A nanobody against an archaeal lipoate-protein ligase

The target was a lipoate-protein ligase from Archaea, or possibly one domain of it. Its site spanned strands, loops and a helix, with both charged and nonpolar patches.

Target sequence: MMDLSKTKQGIHKSRGGLIRSFVTIENGIIKDITISGDFFLFPEEAIFKVSERLKGAPANREKLQKNIEETYRREKIQSPGTSPVDFTESIMKALEG

Starting nanobody: QVQLVESGGGMVQPGGSLRLSCAASGFTLRDYTNSWVRRAPGKGPEWVSTIRPDSDDTNYADSVKGRFTISRDNAKNTLYLQMNSLKPEDTALYYCAAKRSTYIRAHWGQGTQVTVSS

All structures and binding effects described here were computed, not measured. Residues are numbered sequentially along each chain, not by an antibody scheme.

At the start, the binder's S35, A97, K99, A106 and W108 surrounded target F40. Its CDR2 loop faced target K13, R15 and D38, its CDR3 loop reached the helix bearing target E44, E45 and F48, and its framework covered target P80.

The first trial, S101E in CDR3, was predicted to boost binding. Serine had rested against target G37. Glutamate kept that contact, reached target D38 and formed a salt bridge with target R20, a charge pairing that probably explained the gain. The edit entered the working design, the best so far and the basis for the next trial.

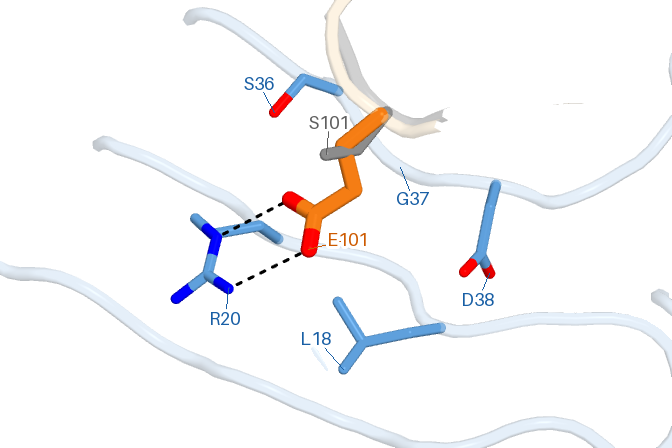
S101E near target R20, G37 and D38, with the old side chain gray, the new one orange and target residues blue. These views use one predicted model apiece and draw its polar contacts as dashes; the text goes by what most predictions agree on, which may be fewer bonds.

With A106S, also in CDR3, the modelled interaction got stronger. Like alanine, serine touched target F40 and made a backbone hydrogen bond to target E44. Its hydroxyl added a hydrogen bond to E44, apparently satisfying the carboxylate with little extra bulk. The edit was kept.

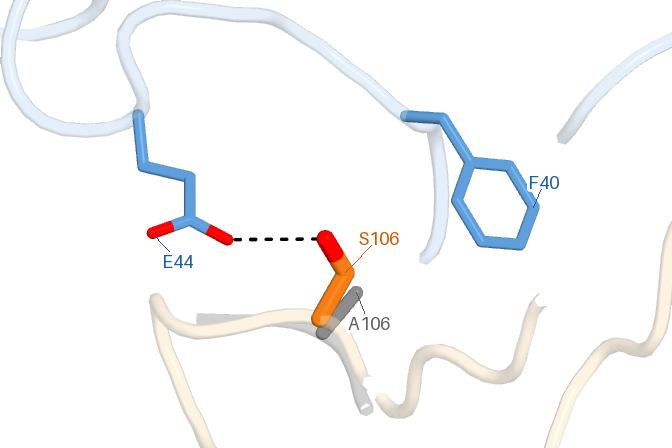
A106S beside target F40 and E44.

S106H decreased predicted affinity. Histidine preserved serine's contacts and added a hydrogen bond to the backbone of target L41, but binder W108 left target F40 and binder E101 left target S36. The ring may have crowded its neighbours.

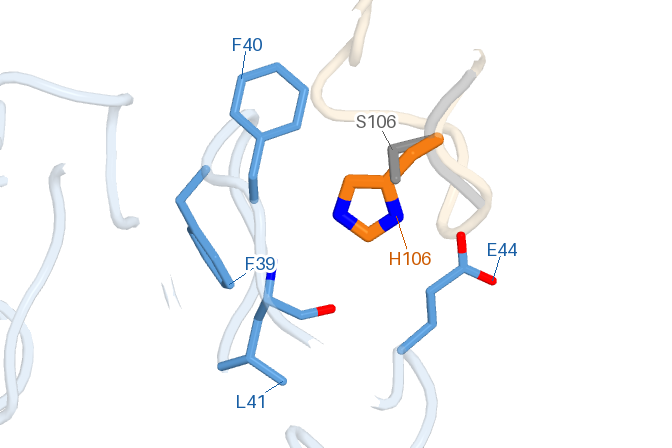
S106H with target F40, L41 and E44.

I104Y in CDR3 left predicted binding about the same and was not kept. Isoleucine lay against target E44 and F48, and tyrosine covered these plus E45. The helix surface seemed to accept a larger side chain without rewarding it.

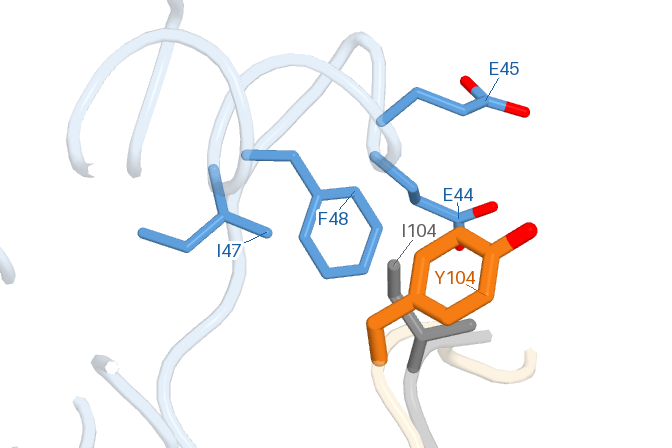
I104Y near target E44, E45 and F48.

Together, T50N and R52Y in CDR2 were predicted to diminish binding greatly. Position 50 exchanged contact with target G16 for a hydrogen bond to the backbone of target R15. Tyrosine lay against target K13, removing a close approach of positive charges but also arginine's salt bridge to target D38. Binder N59 lost contact with R15. Neither edit could be blamed alone.

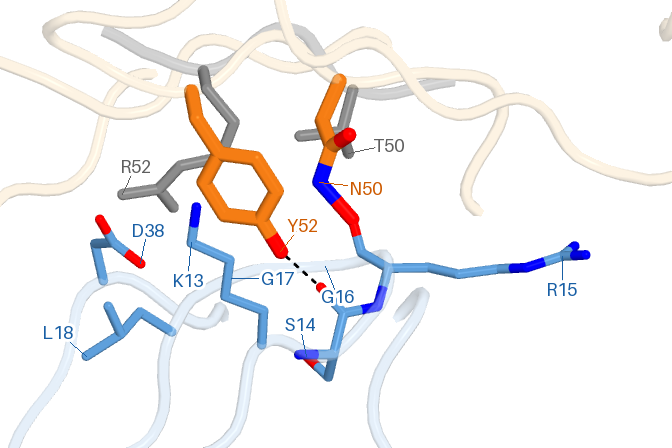
T50N and R52Y with target K13, R15, G16 and D38.

The predicted effect of S106G was negative. Glycine retained only the backbone hydrogen bond to target E44, suggesting that serine's hydroxyl bond and its contact with target F40 had been useful.

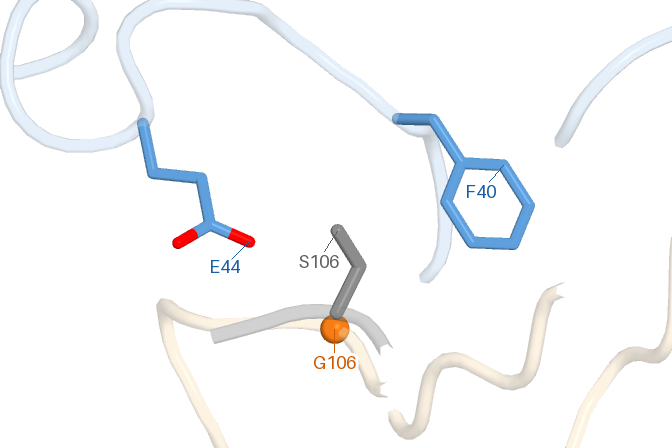
S106G beside target F40 and E44.

R52D was expected to hurt. Aspartate and binder D57 both formed salt bridges with target K13, while the bridge to target D38 disappeared. With opposite target charges flanking this position, reversing its charge may simply have exchanged one repulsion for another.

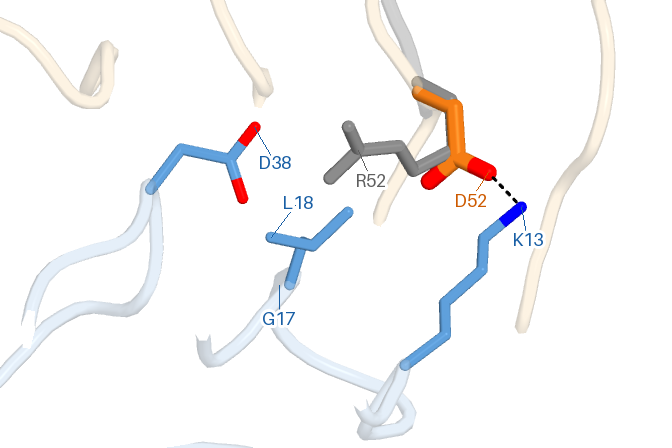
R52D near target K13 and D38.

N59I in CDR2 made the modelled interaction much weaker. Isoleucine touched target R15 as asparagine had, but binder V37, T50 and E101 lost packing against target P80, G16 and S36, respectively. Such scattered losses suggested that the branched side chain had shifted how the nanobody sat.

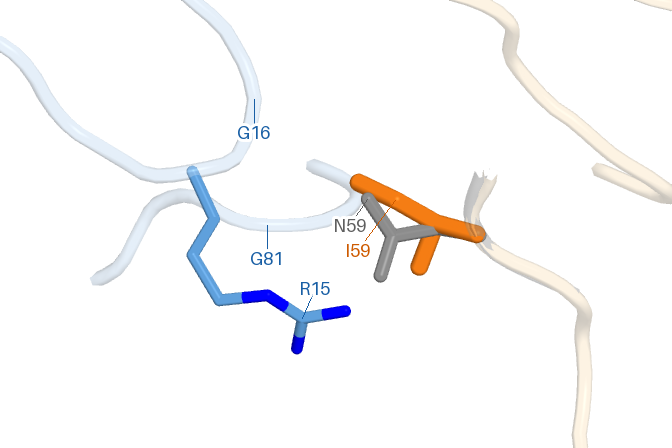
N59I near target R15, G16 and G81, with the old binder laid onto the new pose.

Predicted affinity held steady with R52H. Histidine gave up the salt bridge to target D38, but leaned on target K13 and hydrogen-bonded to the backbone of target R15, while binder D57 paired with K13. Losses elsewhere, including binder W108 against target F40, may have offset these gains. The working design kept arginine.

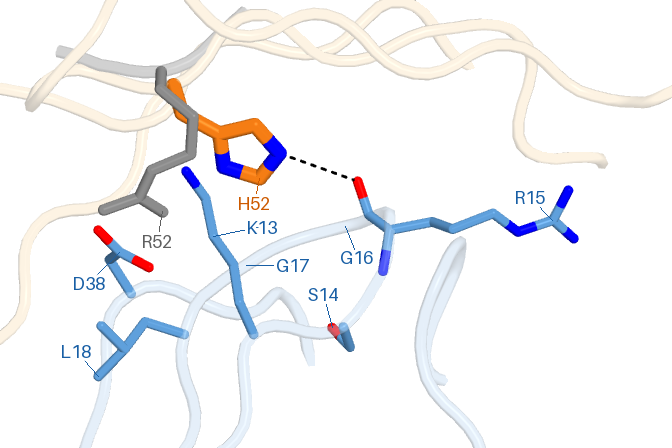
R52H with target K13, R15 and D38.

I104N was predicted to diminish binding. Asparagine only grazed target E44 and no longer reached target F48, and binder K99 lost its hydrogen bond to the backbone of target G37. A small polar amide was probably a poor substitute for hydrocarbon beside an aromatic ring.

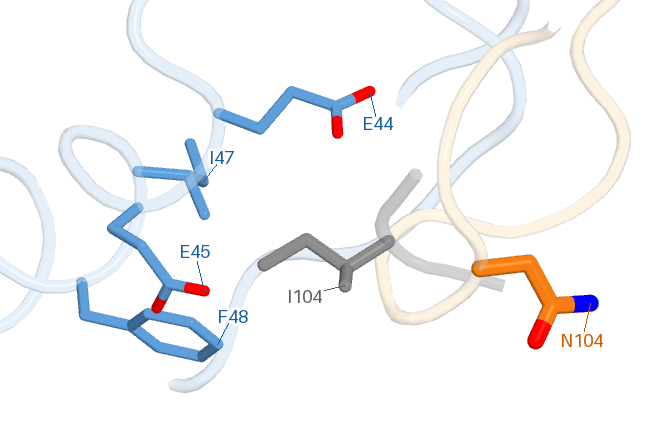
I104N near target E44 and F48.

Combining R52F with Y103S in CDR3 increased predicted affinity. Phenylalanine settled against target K13 and G17, binder D57 paired with K13, and binder N59 hydrogen-bonded to the backbone of target R15. A neutral ring beside the lysine plausibly outweighed the lost bridge to target D38. Position 103 made no lasting target contact before or after, but an indirect contribution could not be excluded. Both edits were carried forward.

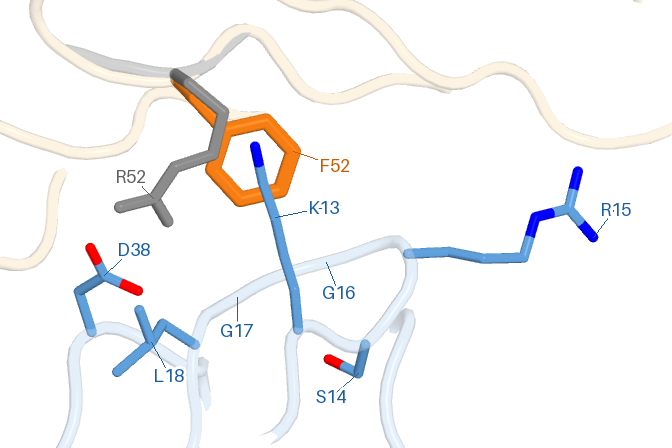
R52F with target K13, R15, G17 and D38.

I104V with S106T had a strongly negative predicted effect. The shorter valine hardly reached the target helix, and threonine lacked serine's side-chain hydrogen bond to target E44. Binder R105 also lost its salt bridges to target E44 and E45. This stretch of CDR3 seemed to loosen, though each edit's share was unknown.

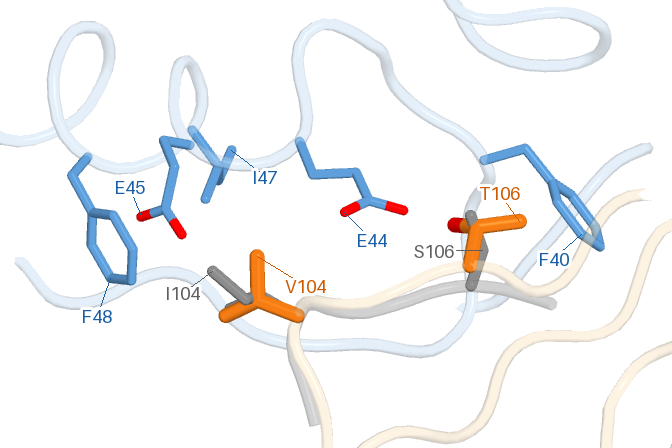
I104V and S106T near target F40, E44, E45 and F48.

D57E in CDR2 and R105H in CDR3 were together expected neither to help nor to hurt, and were not adopted. Glutamate maintained the salt bridge to target K13. Histidine replaced arginine's bridges to target E44 and E45 with a hydrogen bond and packing at E44, which perhaps compensated.

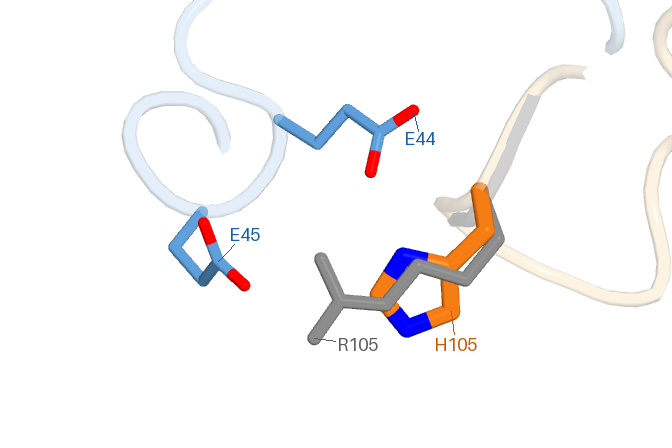
R105H beside target E44 and E45.

Predicted affinity decreased sharply with T50D and F52Y. Aspartate only brushed the target loop around G16, where threonine had packed, and tyrosine kept target K13 but lost G17. Binder N59 let go of target R15. As in the earlier trial at this pair, replacing threonine could not be separated from introducing tyrosine.

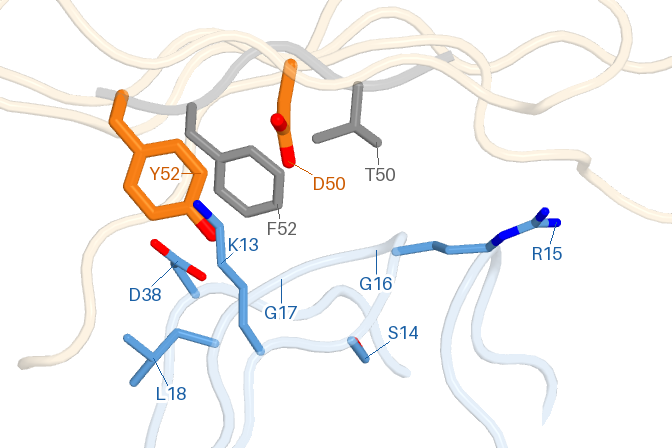
T50D and F52Y with target K13, R15, G16 and G17.

I104L made no appreciable difference to the modelled interaction. Leucine covered target E45 and F48 as isoleucine did, and also touched E44, consistent with a need for nonpolar reach more than an exact shape. Isoleucine stayed.

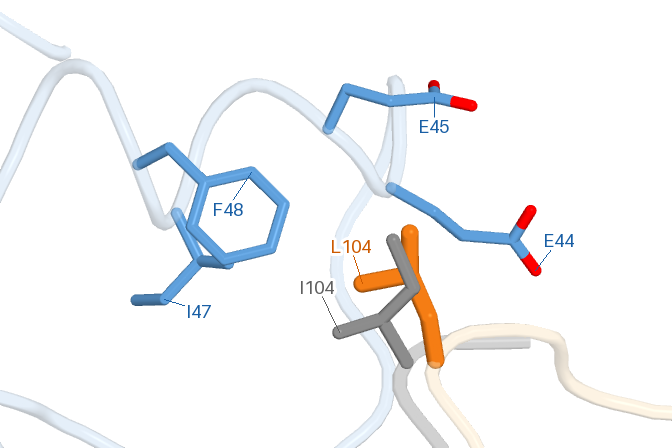
I104L near target E44, E45 and F48.

S35Y in CDR1, paired with R105F, was expected to hurt considerably. Tyrosine kept contact with target F40 and hydrogen-bonded to the backbone of target D38 and F39. Phenylalanine lay along the target helix but forfeited arginine's salt bridges. Framework contacts moved from target R15, Q78 and P80 toward F40 and F42, so added bulk, lost charge or both may have displaced the binder.

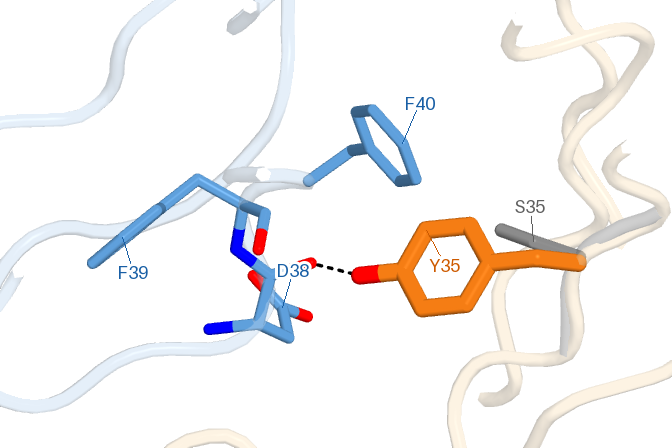
S35Y near target D38, F39 and F40, with the old binder laid onto the new pose.

The predicted effect of N59Y was neutral, and it was not retained. Tyrosine lay against target K13 and R15. Asparagine's hydrogen bond to the R15 backbone was lost, but binder T50 formed one instead, possibly balancing the exchange.

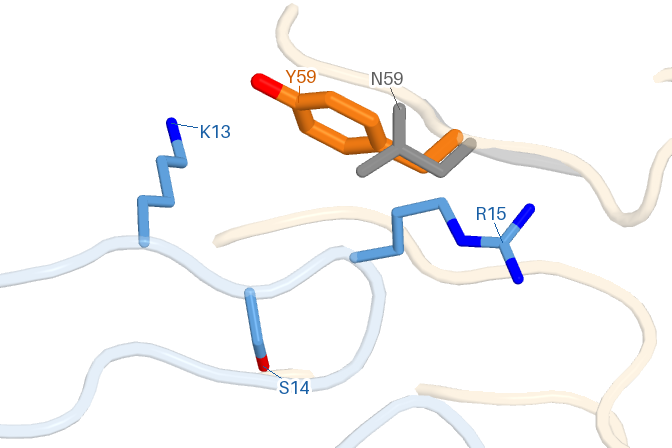
N59Y with target K13, S14 and R15.

With S106R, the modelled interaction got far weaker. Arginine still touched target F40, formed a salt bridge with target E44 and bonded to the backbone of target F39. However, it lost the backbone hydrogen bond to E44 that every other residue tried here had kept, suggesting that its length pushed the loop out of position.

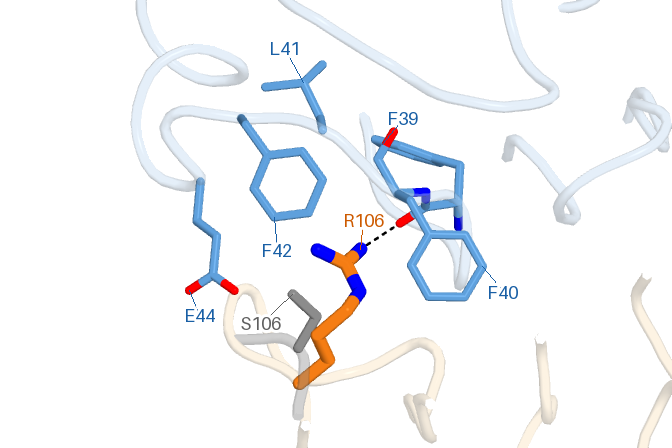
S106R near target F39, F40 and E44.

The best design overall carried R52F, S101E, Y103S and A106S, and its predicted binding was far stronger than that of the starting nanobody.

Final sequence: QVQLVESGGGMVQPGGSLRLSCAASGFTLRDYTNSWVRRAPGKGPEWVSTIFPDSDDTNYADSVKGRFTISRDNAKNTLYLQMNSLKPEDTALYYCAAKRETSIRSHWGQGTQVTVSS

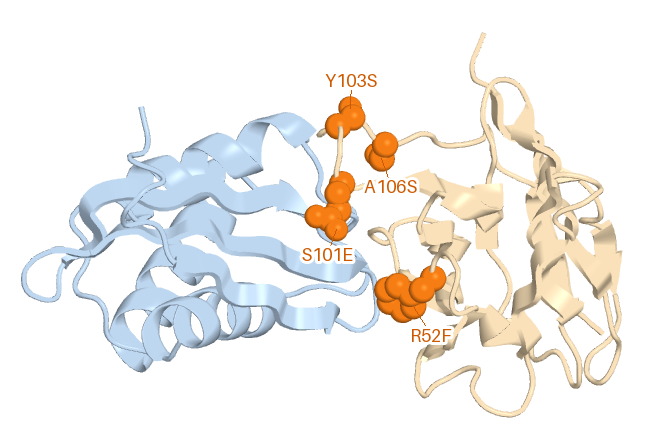
The whole final complex, with the target pale blue, the binder pale orange and side chains that differ from the start as orange spheres.

The predictions favored a binder that enclosed target F40 with S35, A97, K99, S106 and W108, and matched the surrounding charges: E101 to target R20, D57 to target K13, and R105 to target E44 and E45, although E57 with H105 served about as well. Binder position 106 did best with small, hydrogen-bonding serine, and position 104 with a sizeable side chain reaching target F48, whether isoleucine, leucine or tyrosine. In CDR2, the favored arrangement was T50, F52 (tested only alongside Y103S) and asparagine or tyrosine at 59.

The predictions disfavored glycine or bulky residues at binder position 106, asparagine at 104, aspartate at 52 and isoleucine at 59. They also went against replacing T50 while placing tyrosine at 52, and against I104V with S106T or S35Y with R105F. A new salt bridge or hydrogen bond often brought no predicted benefit when existing contacts were lost with it.